# A nanobody against an archaeal Lrp/AsnC regulator

The surface we are looking at is made of a helix and the neighbouring strands and loops of an archaeal transcription regulator of the Lrp/AsnC family, possibly just one domain of it. Our binder is a nanobody that covers this surface with its three CDR loops and part of its framework.

Here is the target: MVVDHARLGFTNHVFMGVDALPERYLDVGKEFRKVPEIRHAWSSSGDHMFMLELLARDNDHLQDVSDRIRKIAGVTRICPAVVKEALKGEV

And here is the starting nanobody: QVQLQESGGGLVQAGGSLRLSCAASGNVSSILYMGWYRQAPGKEREFVAGIFRGGRTYYADSVKGRFTISRDNAKNTVYLQMNSLKPEDTAVYYCAVLSLDRVSNPDFFDYWGQGTQVTVSS

Computed backbone of the complex, before any changes:
């Protein structure tokens, strides 16, 4: 739990690749509606089927969001990449 | 808002071919994924094939090697070429999209066509 308001200024931008079973892709996308921390999304041309931009208050919040996404039926893998500038508090 | 119009269904003998089309209109730039699904009477709707914005394609195991999904970006149209058709392929085929219609937070929406009947006689 973060009670220090100075730490609330570390809004982390996390890019997360999410792989899903092809037959579940539509349903997984619909489940993202239940995850308000997702700020942006697009289809990946790279290694993942979804690319997400997440906004999290701190590492504990990020872990909670990640766990919720990982538990969506049909999600097979998540690959978060924390942006370096988000860790130092700039964006 | 995306509107989908399927066409190309019909009656064909086993071993035959059909080509389904799904034309998308409206906010087509928001589409992340287009797919084909099918539903036989008394069965749940099942995934057939999908194509992502980047062009990567996927197929259900039951249709691999027989069906090919492709896209014509100029026409915002996705095709399903169905070869070597079997009676088990008999179903209503639906085109569906997943779109991101975003103002402040991403909203993921699914849109579905009306369906087109494919009947494969033995």
């Amino acid at each position: 739990m973060v009670v220090d308001h100075a730490r609330l200024g570390f809004t982390n931008h996390v890019f997360m690749g999410v792989d899903a079973l092809p037959e579940r892709y539509l349903d997984v996308g619909k489940e993202f509606r239940k995850v308000p921390e997702i700020r942006h999304a697009w289809s990946s041309s790279g290694d993942h089927m979804f690319m997400l931009e997440l906004l999290a208050r701190d590492n504990d919040h990020l872990q909670d969001v990640s766990d919720r996404i990982r538990k969506i039926a049909g999600v097979t893998r998540i690959c978060p990449a924390v942006v370096k500038e988000a860790l130092k508090g700039e964006v | 808002q995306v509107q989908l119009q399927e066409s190309g269904g019909g009656l064909v003998q086993a071993g035959g071919s059909l080509r389904l089309s799904c034309a998308a209109s409206g906010n087509v730039s928001s589409i992340l994924y287009m797919g084909w699904y099918r539903q036989a009477p008394g069965k749940e709707r099942e995934f057939v094939a999908g194509i992502f914005r980047g062009g990567r394609t996927y197929y259900a195991d039951s249709v691999k090697g027989r069906f090919t999904i492709s896209r014509d970006n100029a026409k915002n149209t996705v095709y399903l070429q169905m070869n070597s058709l079997k009676p088990e392929d008999t179903a209503v085929y639906y085109c569906a999209v997943l779109s991101l219609d975003r103002v402040s937070n991403p909203d993921f929406f699914d849109y579905w066509g009306q369906g087109t009947q494919v009947t494969v006689s033995s």

We number sequentially along each chain, without an antibody scheme. Every structure and effect you will meet is computed, and none has been confirmed by experiment. Each step mutates the baseline, the best binder so far, and is judged against it.

## Around target His40 and Ala41

We begin in CDR3 with L100F and F109L. Binder Leu100 rests on target Ala41, while Phe109 only grazes target Arg33. After these mutations, the binder is predicted to hold on more tightly, and this becomes our baseline. Phe100 covers target His40 as well as Ala41, and Leu109 stays peripheral. Binder Asp110 gains a salt bridge to target Arg33, though Pro106 and Phe108 give up some packing. The ring's broader reach may help, but we cannot separate the two mutations.

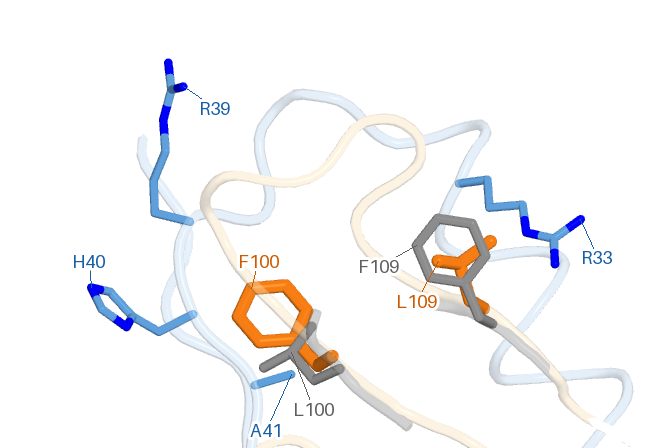
L100F and F109L beside target Arg33, Arg39, His40 and Ala41, with old side chains gray, new ones orange and target residues blue. The close-ups each come from a single predicted structure, whose polar contacts are dashed; the text counts only contacts that most of the models share.

Next come R53L in CDR2 and R102V in CDR3. Binder Arg53 hardly meets target Ser43, whereas Arg102 lies against target His40 and hydrogen-bonds to it. With this pair, the modelled hold loosens, so we keep the baseline. Leu53 is as marginal as before, and Val102 only brushes target Arg39 and His40. Valine is short and has no side-chain donor, so the lost bond is a plausible cost.

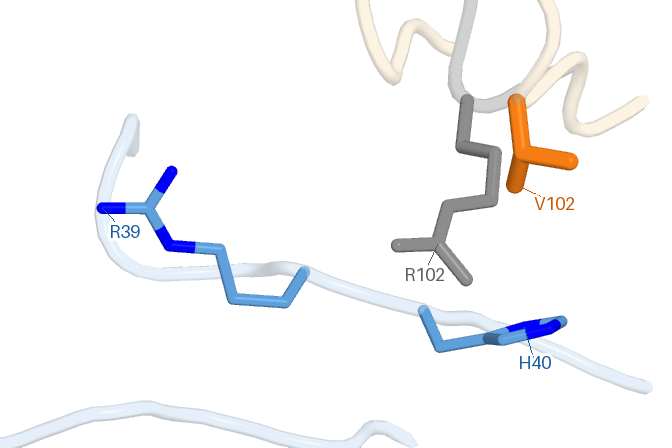
R102V near target Arg39 and His40.

Now we take L32T and Y33A in CDR1. Binder Leu32 sits on target Ala41 and Trp42, with a backbone hydrogen bond to Ser43, and Tyr33 leans on target Tyr25 and Leu26. Applied to the baseline, these mutations strongly disfavor predicted binding, and we drop them. No reliable pose emerges, so we have no new contacts to read. Shrinking two adjacent side chains presumably removes too much nonpolar surface.

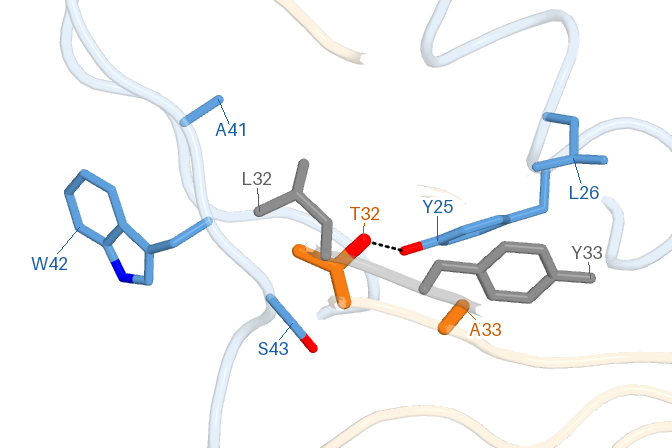
L32T and Y33A with target Tyr25, Leu26, Ala41, Trp42 and Ser43.

The following step pairs L32F with Y58K. Binder Leu32 again starts on target Ala41 and Trp42, and Tyr58, in CDR2, covers target Pro22 and Met49. Once these are introduced, the design is expected to be a much weaker binder, and the baseline stands. Again the pose is uncertain. The phenyl ring may crowd its site, or lysine's charge may suit a nonpolar patch poorly.

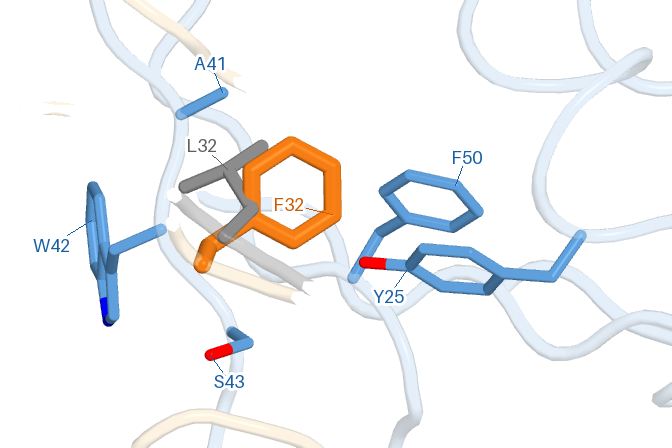
L32F, with the variant overlaid on the earlier pose, among target Tyr25, Ala41, Trp42, Ser43 and Phe50.

Then we try F100T alone, replacing the ring that spans target His40 and Ala41. This is likely a far poorer binder than the baseline, and we leave it. Thr100 finds no lasting contact, and binder Asp110 loses its salt bridge to target Arg33, although Phe108 now leans on that arginine. A small polar side chain seems unable to reach across this stretch of strand.

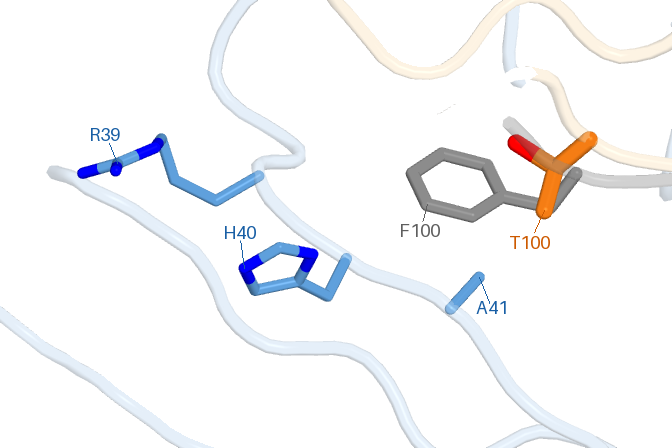
F100T next to target Arg39, His40 and Ala41.

## Along the target helix and beside it

Consider F52Y with L109G. Binder Phe52, in CDR2, touches target Tyr25, Ser43 and Met49, while Leu109 just skims target Arg33. After these mutations, the binder is computed to hold on far more loosely, so neither stays. Tyr52 keeps only Met49, and Gly109 remains marginal. Binder Arg56 loses a hydrogen bond to the backbone of target Gly46, and Phe100 and Phe108 slip off target His40 and Phe32, respectively. The hydroxyl may fit badly, or glycine may make CDR3 too flexible.

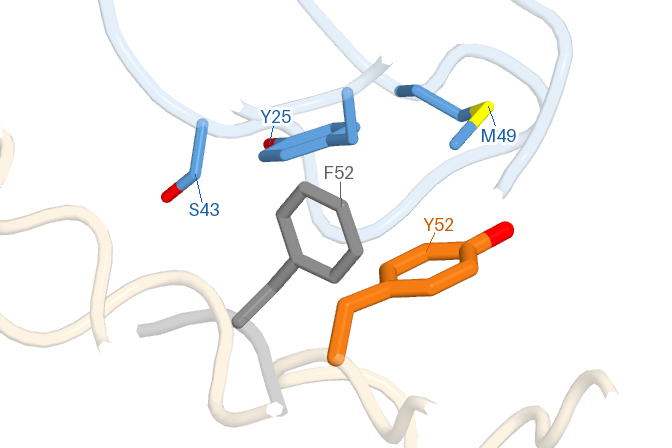
F52Y with target Tyr25, Ser43 and Met49.

We turn to F108E and L109K. Binder Phe108 nestles among target Gly29, Phe32, Ile38 and Ala41, and its backbone hydrogen-bonds to Arg33, which Leu109 scarcely reaches. With these mutations, the predicted hold loosens sharply, and we discard them. Glu108 keeps the backbone bond but touches only Arg33, and Lys109 adds little. Binder Phe100 picks up target Phe32 and Arg33, suggesting a rearranged loop. A carboxylate is probably a poor substitute for a ring in that nonpolar pocket.

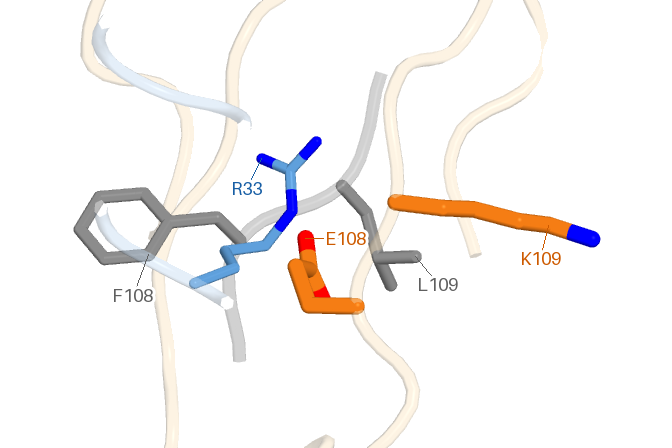
F108E and L109K near target Arg33, with the old binder overlaid on the new pose.

Now F52P changes only the binder ring lying on target Tyr25, Ser43 and Met49. Applied to the baseline, it favors binding in the prediction, and we carry it forward. Pro52 touches just Tyr25, so the contacts do not explain the gain. Perhaps the phenyl ring is somewhat bulky here, or proline steadies the loop.

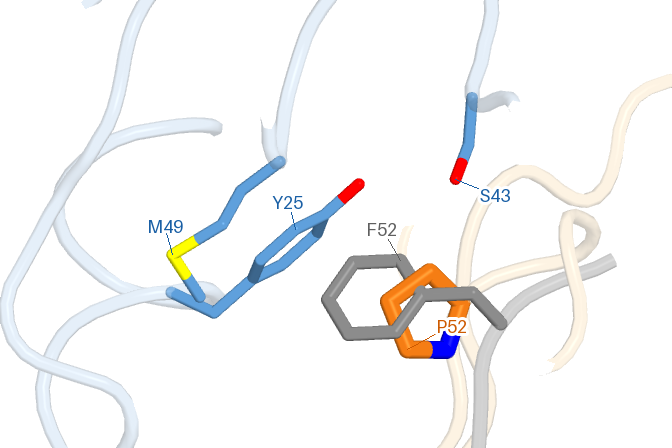
F52P beside target Tyr25, Ser43 and Met49.

Our next step combines L98T and F108M in CDR3. Binder Leu98 lies against target Tyr25, Leu26, Gly29 and Phe50, and Phe108 fills the adjoining pocket. Once both are introduced, the design becomes a much weaker binder by prediction, and we set it aside. The complex cannot be placed with confidence. Both original residues cover Gly29, where the lack of a side chain leaves room for a partner, so altering both may undo the central packing.

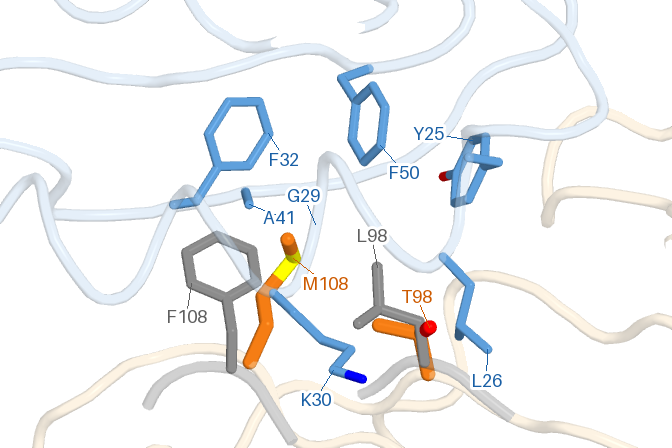
L98T and F108M, with the variant overlaid on the earlier pose, among target Tyr25, Leu26, Gly29, Lys30, Phe32, Ala41 and Phe50.

Here is L32T again, now with R102L. Binder Leu32 rests on target Ala41 and Trp42, and in this baseline Arg102 only grazes target Arg39 and His40. The result is likely a far poorer binder, so the baseline holds. Thr32 trades its partners for target Ser43, and Leu102 settles on His40. Binder Asp107 gains a salt bridge to target Arg33, while Pro106 leaves that residue and Phe108 leaves target Ile38. I suspect the lost leucine packing, but this pair cannot establish it.

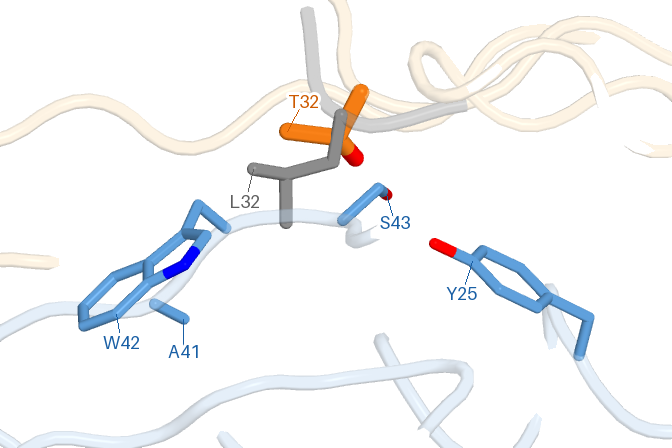
L32T near target Tyr25, Ala41, Trp42 and Ser43.

F108Y adds a single hydroxyl to the binder ring seated among target Gly29, Phe32, Ile38 and Ala41. After this mutation, the binder is expected to hold on far more loosely, and we keep phenylalanine. Tyr108 is out of the pocket, only brushing target Arg33, and binder Leu98 loses target Phe50. New hydrogen bonds from binder Leu32, Arg53 and Arg102 do not compensate. The pocket apparently has neither room nor a partner for the hydroxyl.

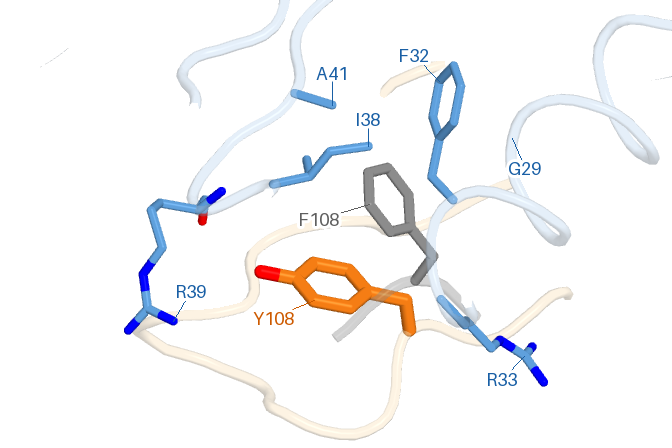
F108Y with target Gly29, Phe32, Arg33, Ile38, Arg39 and Ala41.

## The flanks at target Pro22, Lys30 and Met49

Take Y58L together with D110E. Binder Tyr58 covers target Pro22 and Met49, while Asp110 touches target Leu26 and Lys30 and forms salt bridges with Lys30 and Arg33. With these mutations, the computed hold loosens, and the baseline is unchanged. Leu58 keeps both partners, and binder Leu32 gains a backbone bond to target Ser43, but Glu110 retains only Lys30. Its extra methylene may carry the charge beyond the spot where it can serve both basic residues.

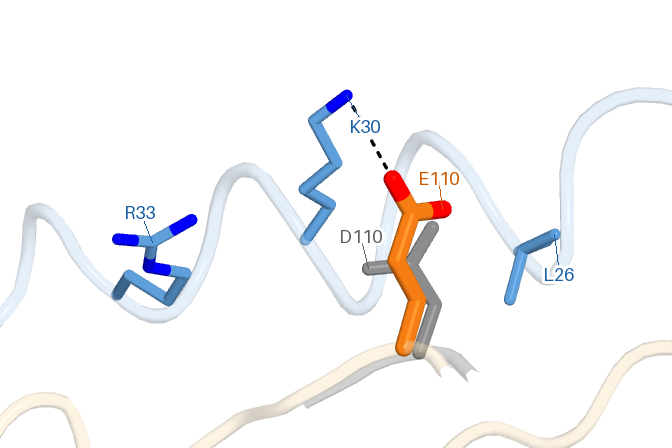
D110E beside target Leu26, Lys30 and Arg33.

Now we apply Y58L alone, again removing the ring over target Pro22 and Met49. It is predicted to be about binding-neutral, so we do not adopt it here. Leu58 keeps those contacts, and the Leu32 backbone bond appears again. This patch seems content with either side chain, which points to D110E as the cost in the previous step.

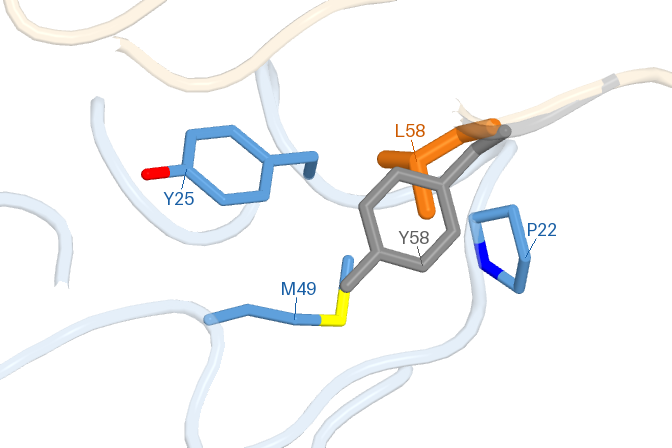
Y58L with target Pro22, Tyr25 and Met49.

We then combine Y58L with P52L. Binder Pro52 touches only target Tyr25, and Tyr58 still covers target Pro22 and Met49. Once these are introduced, the design is predicted to be a tighter binder, and both enter the baseline. Leu52 bridges Tyr25 and Met49, and Leu58 keeps its partners. The backbones of binder Leu32, Arg53 and Gly54 now all hydrogen-bond to target Ser43. Since Y58L alone is neutral, P52L probably drives the gain, perhaps by filling the space without an aromatic ring's bulk.

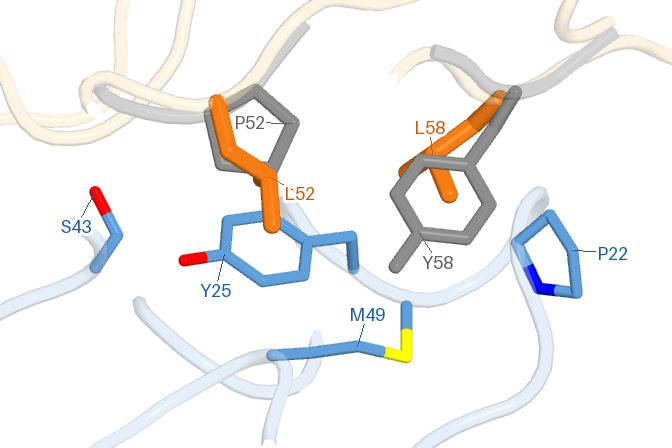
P52L and Y58L among target Pro22, Tyr25, Ser43 and Met49.

## Around target Ser43

Next we have L32N and F100G. Binder Leu32 lies on target Ala41 and Trp42 with its backbone bonded to Ser43, and Phe100 spans target His40 and Ala41. This variant is likely a far poorer binder than the baseline, and we pass over it. Asn32 adds hydrogen bonds to Ser43, but Gly100 hardly reaches Ala41. Binder Asp101 and Val103 find new contacts, while Leu98 loses target Tyr25 and Phe50, and Gly54 loses its bond to Ser43. The new contacts seem not to repay the lost nonpolar packing.

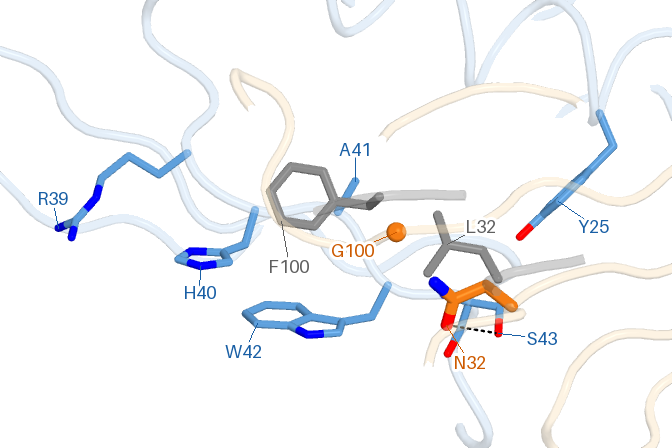
L32N and F100G with target Tyr25, Arg39, His40, Ala41, Trp42 and Ser43.

L52G strips away the binder side chain that bridges target Tyr25 and Met49. After this mutation, the modelled binder holds on far more loosely, so leucine stays. Gly52 only skims target Ser43 and Met49. Binder Arg102 gains a bond to the backbone of target Arg39, but Leu98 and Phe108 lose target Tyr25 and Gly29, respectively. Unlike proline or leucine, glycine offers neither packing nor restraint, which may unsettle the wider interface.

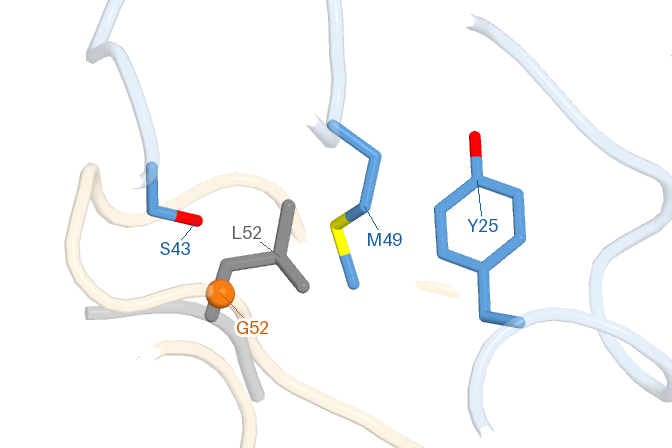
L52G near target Tyr25, Ser43 and Met49.

## What this target wants

Our best design carries F52L, Y58L, L100F and F109L. It has a confident modelled interface and is predicted to bind far better than the starting nanobody.

Its sequence is: QVQLQESGGGLVQAGGSLRLSCAASGNVSSILYMGWYRQAPGKEREFVAGILRGGRTLYADSVKGRFTISRDNAKNTVYLQMNSLKPEDTAVYYCAVLSFDRVSNPDFLDYWGQGTQVTVSS

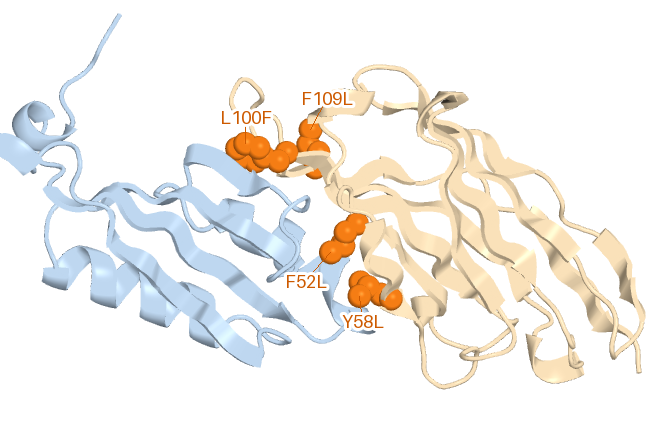
The whole final complex, with the target pale blue, the binder pale orange and side chains that differ from the start as orange spheres.

The predictions favor a nonpolar centre, with binder Leu98 against the target helix, Phe108 in the pocket by target Gly29 and Phe32, and Phe100 across target His40 and Ala41. At binder position 52 they favor leucine, between target Tyr25 and Met49, while position 58 accepts leucine or tyrosine. Binder Leu32 and Tyr33 look worth keeping, though they and Leu98 are only ever changed in pairs of mutations. Framework Tyr37, Phe47 and Trp112 also cover the helix but go untested.

Around that centre, the predictions favor binder Asp110 between target Lys30 and Arg33, with backbone hydrogen bonds to target Ser43 and, less certainly, Arg102 at target His40. They argue against a hydroxyl on the ring at 108, a small polar residue at 100, glycine at 52, a longer acid at 110, and trading nonpolar packing for extra hydrogen bonds.